Mutating a minibinder against a fibrinogen C-terminal domain protein

The target is a fibrinogen C-terminal domain-containing protein from Drosophila gunungcola, possibly just one domain of it: MTIQKRFDGSLSFDRKWEDYKIGFGHIQSEFFIGLEAINRITERHQHELLISITDINGQSAHALYENFQIGRENEGYALKSLGKYSGLAGDFLSHQLHKKFTTLDKNNDANYNLNCARDGNGGYWYNGCMDKNLNAKYYASGFPWGQTMLRSIIMMIRPK

The starting design is a 64-residue minibinder: MRDWSEYDKELLELLEDIKDRVHSSKDPEYKKKLLEMRKALVDNYDSDEFEELAAKYSEFIKER

The site includes target helix residues E18, D19 and I22, a loop running from G23 to I27, and the nearby I33. It continues along a helical face bearing E36, A37, R40, I41 and R44 to strand residues such as M1, H47 and P159. The binder lays its first helix across the loop and I33, and its second along the helical face.

All structures and effects on binding described here are inferred by computation, and none has been observed in an experiment. Each round mutates the best design so far, called the reference, and is judged against it.

Round 1 combines E to S at position 16 with Y to E at position 45, and the pair ranks worse. The binder's E16, in the first helix, hydrogen-bonds to target H26 and the backbone of I27 while resting against both residues. Serine keeps only a contact with I27. In the loop after the second helix, Y45 gives up its packing on target M1 and I41 and its hydrogen bond to H47, and the new glutamate pairs with target R44. Either set of losses could explain the result.

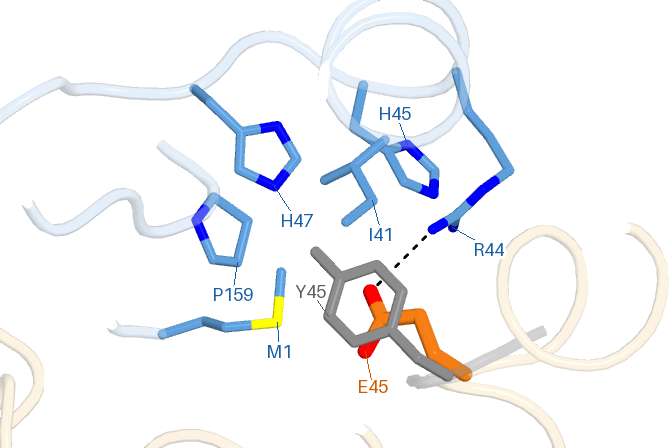
Y to E at position 45 near target M1, I41, R44 and H47, with the old side chain gray, the new one orange and target residues blue. Only one of the repeated predictions is pictured each time, with dashes for its possible hydrogen bonds; the text counts only contacts that most of the models share.

Round 2 makes E to K at position 16, which is expected to be a far weaker binder. The model cannot place this variant reliably, so its contacts are unknown. Lysine cannot accept hydrogen bonds as glutamate does, which probably costs it the hold on the target loop.

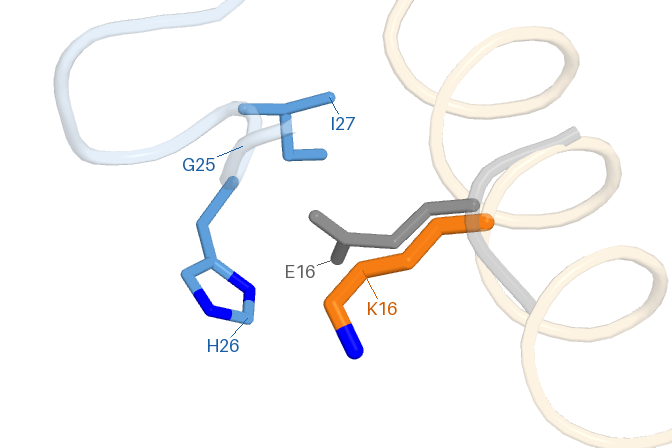
E to K at position 16, with target G25, H26 and I27.

In round 3, E to L at position 16 and R to L at position 38 together come out behind in the prediction. The binder's R38, in the second helix, normally hydrogen-bonds to the backbone of target I22. Neither leucine side chain can form hydrogen bonds, but with two mutations and no trustworthy pose, the cause stays open.

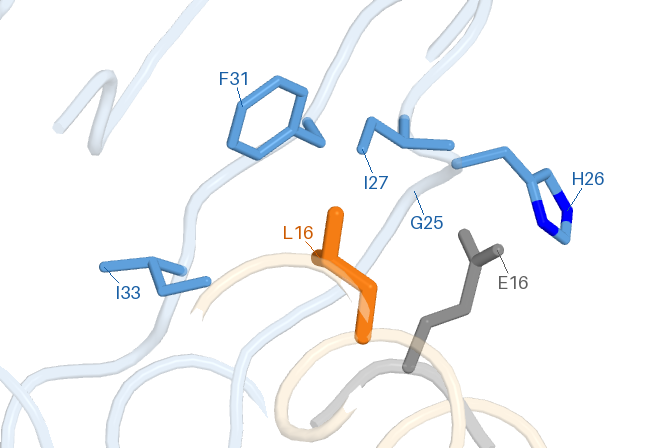
E to L at position 16, with target H26, I27, F31 and I33.

R to E at position 38, in round 4, is predicted to weaken binding greatly. Again no dependable pose emerges. A plausible reading is that a carboxylate cannot donate the hydrogen bond to the target's I22 backbone and brings negative charge close to target E36.

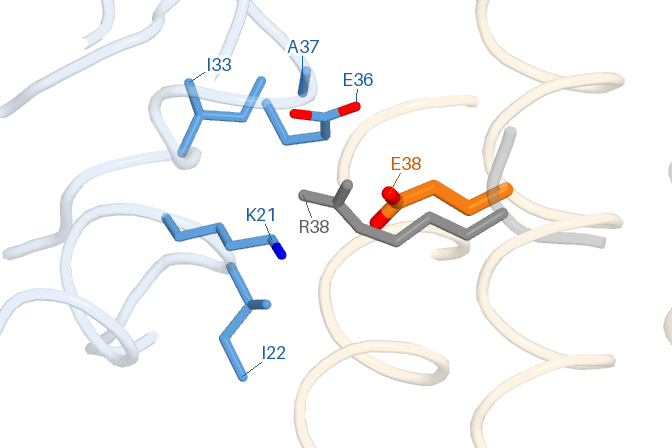
R to E at position 38, with target I22, I33, E36 and A37.

Round 5 tries E to W at position 16, and it ranks far worse. The binder's placement is uncertain here too. Tryptophan is bulky and lacks the carboxylate, so it may neither fit against target H26 and I27 nor replace the hydrogen bonds to them.

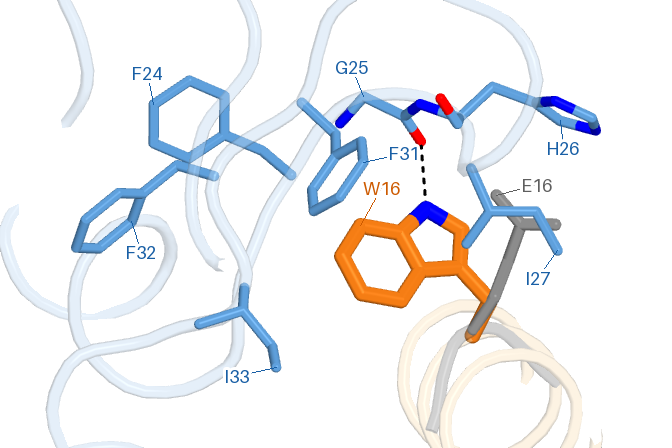
E to W at position 16, with target F24 to I27 and F31 to I33.

Round 6 pairs K to R at position 31 with K to A at position 39, and the result is expected to be a stronger binder. Both lie in the second helix. The binder's K31 has no lasting contact with the target, whereas arginine forms a salt bridge with target E18. Its K39 holds a positive charge beside target R40, and alanine keeps the packing there without the repulsion. Both changes make electrostatic sense, though their shares cannot be separated. This design becomes the reference.

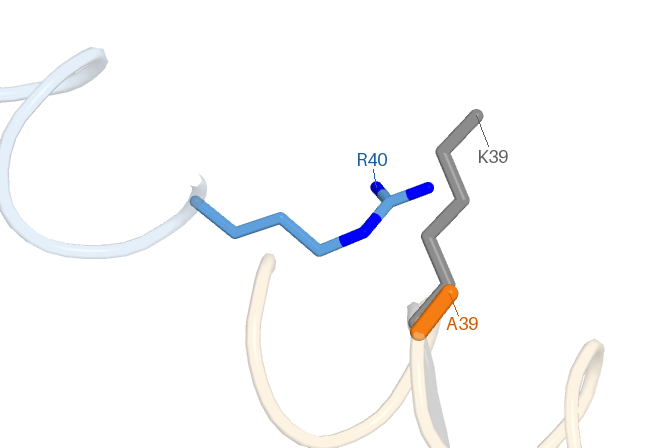
K to A at position 39, with target R40.

E to D at position 13, in round 7, leaves the ranking about the same. The binder's E13, in the first helix, leans on target I27, which the shorter aspartate only grazes. That contact seems to matter little, and the reference keeps E13.

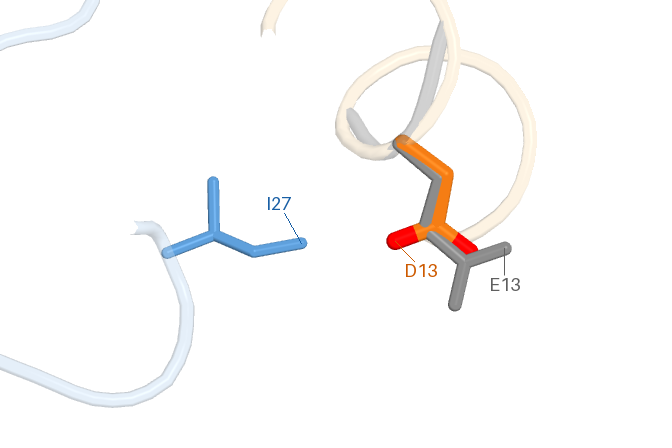
E to D at position 13, with target I27.

In round 8, A to L at position 39 is predicted to weaken binding. Leucine still touches target R40 and adds a contact with E36, so lost contacts do not explain the drop. A large nonpolar group may simply sit poorly between two charged side chains.

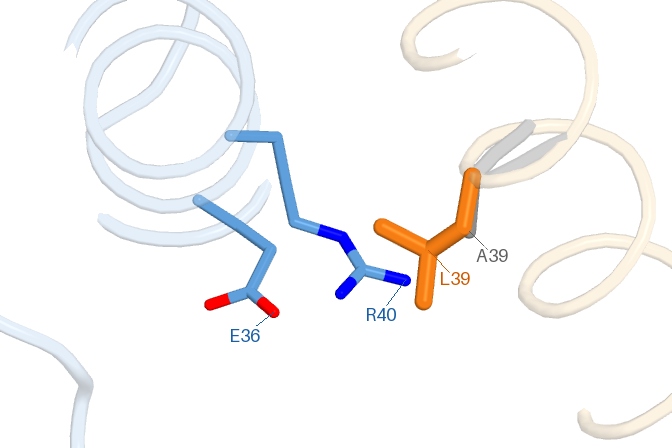
A to L at position 39, with target E36 and R40.

Round 9 makes Y to H at position 45, with no clear change in predicted binding. In this reference, tyrosine lies against target M1 and hydrogen-bonds to H47. Histidine loses that bond but packs on both M1 and I41, suggesting that either ring can cover this patch. Tyrosine stays.

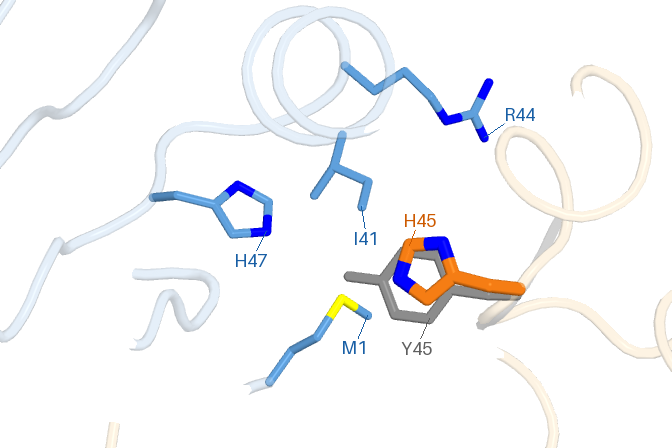
Y to H at position 45, with target M1, I41, R44 and H47.

Round 10 tests E to L at position 16 alone, and it comes out behind in the prediction. Leucine settles against the target's nonpolar I27, F31 and I33, but gives up the contact with H26 and the hydrogen bond to the I27 backbone. Elsewhere, binder Y45 leaves target M1, while binder Y7 and D46 pick up contacts. The added hydrophobic packing apparently does not repay the lost polar anchor.

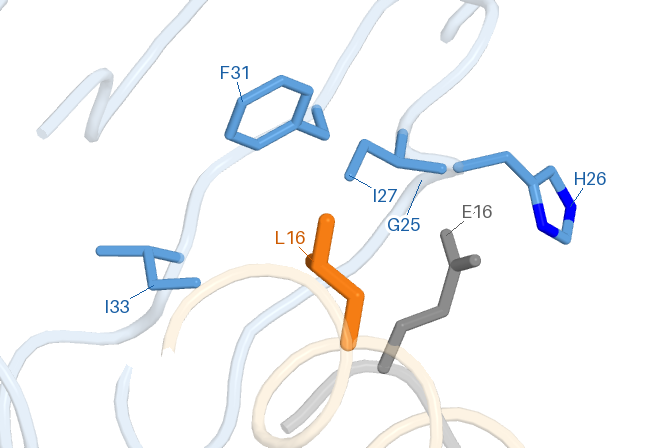
E to L at position 16, with target H26, I27, F31 and I33.

With K to A at position 19, round 11 ranks better. The binder's K19, in the first helix, lies along target G23 and F24 and hydrogen-bonds to the backbone of G25. Alanine only brushes target I22 and G23, and binder E16 loses its packing on I27, but binder H23 now rests on target D19. A small residue may let the helix settle more comfortably against the loop, even at the price of a hydrogen bond. A19 joins the reference.

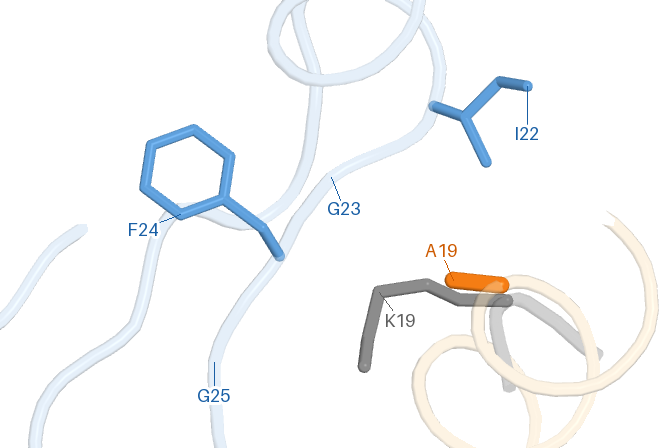
K to A at position 19, with target I22, G23, F24 and G25.

Round 12 repeats E to D at position 13 on the new reference, and the two come out level in the prediction. Once more the side chain all but leaves target I27 at no evident cost. E13 is retained.

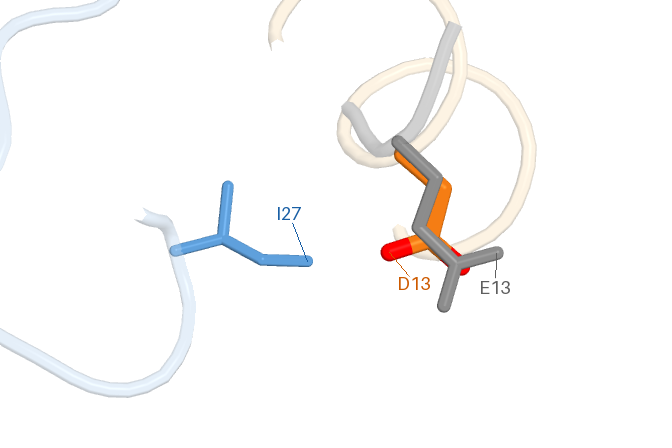
E to D at position 13, with target I27.

Round 13 makes E to D at position 16, which is expected to be a weaker binder. Aspartate preserves the charge and the hydrogen bond to target H26, and it touches I27, but the bond to the I27 backbone disappears. Since it is just one carbon shorter than glutamate, reach appears to matter as well as charge. The serine and leucine variants lack this same backbone bond.

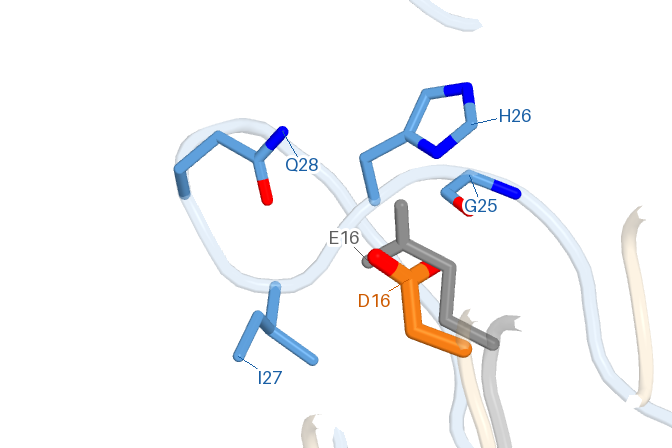
E to D at position 16, with target G25, H26, I27 and Q28.

A to V at position 19 ranks worse in round 14. Valine makes fuller contact with target I22, but one helical turn away, binder H23 loses its packing on target D19 and I22 and its hydrogen bond to the G23 backbone. The branched side chain probably props the helix away from the target. Alanine now outranks both larger residues tried here.

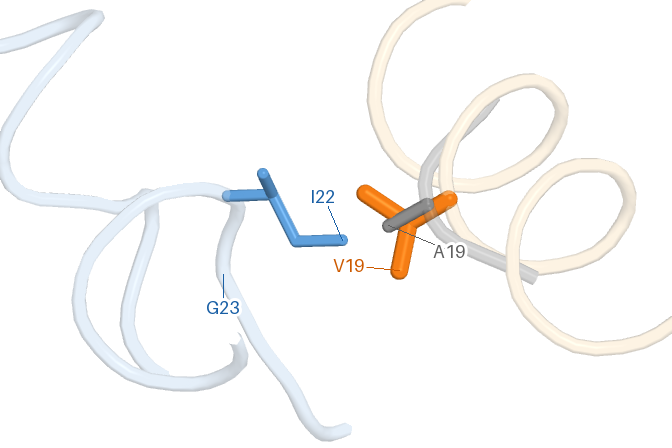
A to V at position 19, with target I22 and G23.

In round 15, R to Q at position 38 leaves predicted binding about where it was. Arginine in this reference packs on target I22 and hydrogen-bonds to the backbones of I22 and I33. Glutamine keeps only the bond to I22, so the positive charge seems dispensable. The reference is unchanged.

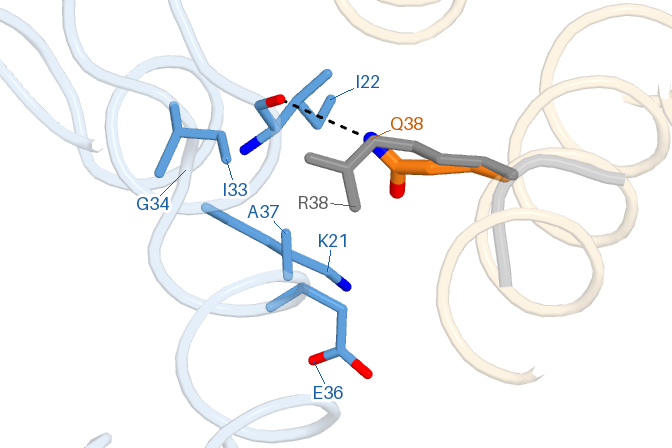
R to Q at position 38, with target I22, I33, E36 and A37.

Round 16 combines L to M at position 15 with R to A at position 31, and the pair is predicted to weaken binding. In the first helix, methionine rests on target I33 just as leucine does. Alanine at 31 loses the salt bridge to target E18, and binder H23 also slips off target D19 and I22. The missing salt bridge is a likely contributor, but neither mutation is tested alone.

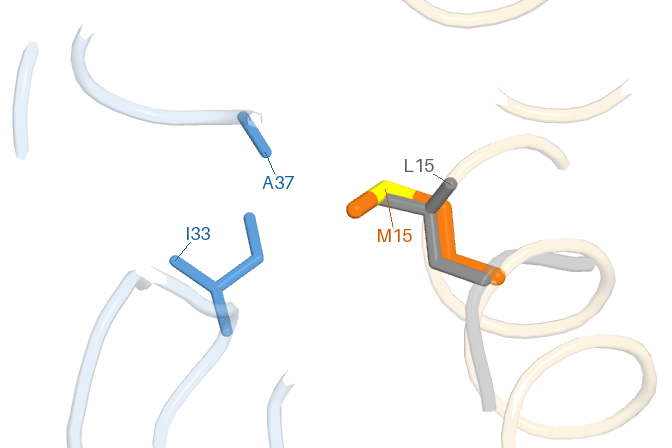
L to M at position 15, with target I33 and A37.

R to H at position 38 comes out ahead in the prediction for round 17. Histidine gives up arginine's two backbone hydrogen bonds and packs against target I22, E36 and A37. Binder A19 now sits on target I22, while binder H23 moves off it. A compact ring may fill this space better than a long, flexible chain, and it avoids the negative charge of the glutamate tried earlier. H38 is carried forward.

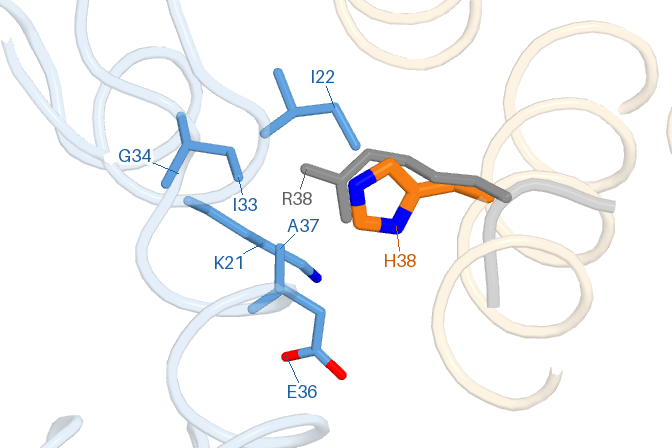
R to H at position 38, with target I22, I33, E36 and A37.

Round 18 makes E to Q at position 6, and the design ranks about the same. Neither side chain, in the binder's opening loop, holds a consistent contact with the target, so removing the charge has little to act on. E6 stays.

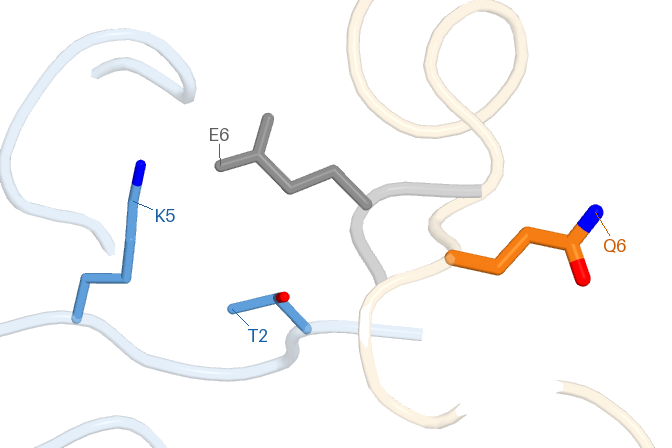
E to Q at position 6, with target T2 and K5.

The best design overall comes from round 17 and carries K to A at position 19, K to R at position 31, R to H at position 38 and K to A at position 39. It ranks far better than the start, and its interface is predicted with confidence. Its sequence is: MRDWSEYDKELLELLEDIADRVHSSKDPEYRKKLLEMHAALVDNYDSDEFEELAAKYSEFIKER

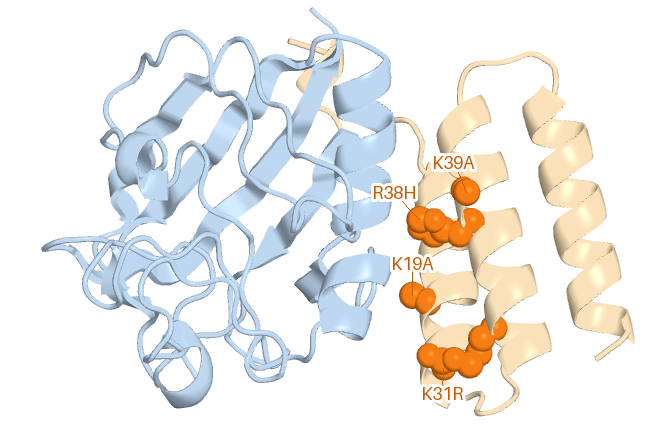
The final complex, with the target pale blue, the binder pale orange and the side chains that differ from the start as orange spheres.

Against this target, the predictions favor glutamate at binder position 16, long enough to hydrogen-bond to both target H26 and the I27 backbone. Shorter, nonpolar, bulky and positive replacements all rank worse. They favor alanine at 19, beside target I22 and G23, over lysine or valine. At 38, histidine packed against target I22, E36 and A37 does best, arginine and glutamine are comparable, and glutamate is the residue to avoid. Arginine at 31, facing target E18, and alanine at 39, beside target R40, are favored as a pair, and leucine at 39 is disfavored. Positions 6, 13 and 45 tolerate the conservative swaps tried.

The rest of the modelled interface is not tested one residue at a time. Binder W4 lies among target strand residues including L50, M156 and R158, and binder Y7, D8, L11 and Y45 surround target M1. Binder L12, L15, V22, L35 and V42 cover the target's I22, I27, I33 and I41. Binder H23 hydrogen-bonds to target D19 and G23, while binder D43 and D46 pair with target R40 and R44. Overall, the predictions favor nonpolar side chains over the target's isoleucines, complementary charges around them, and little bulk at binder positions 19 and 39.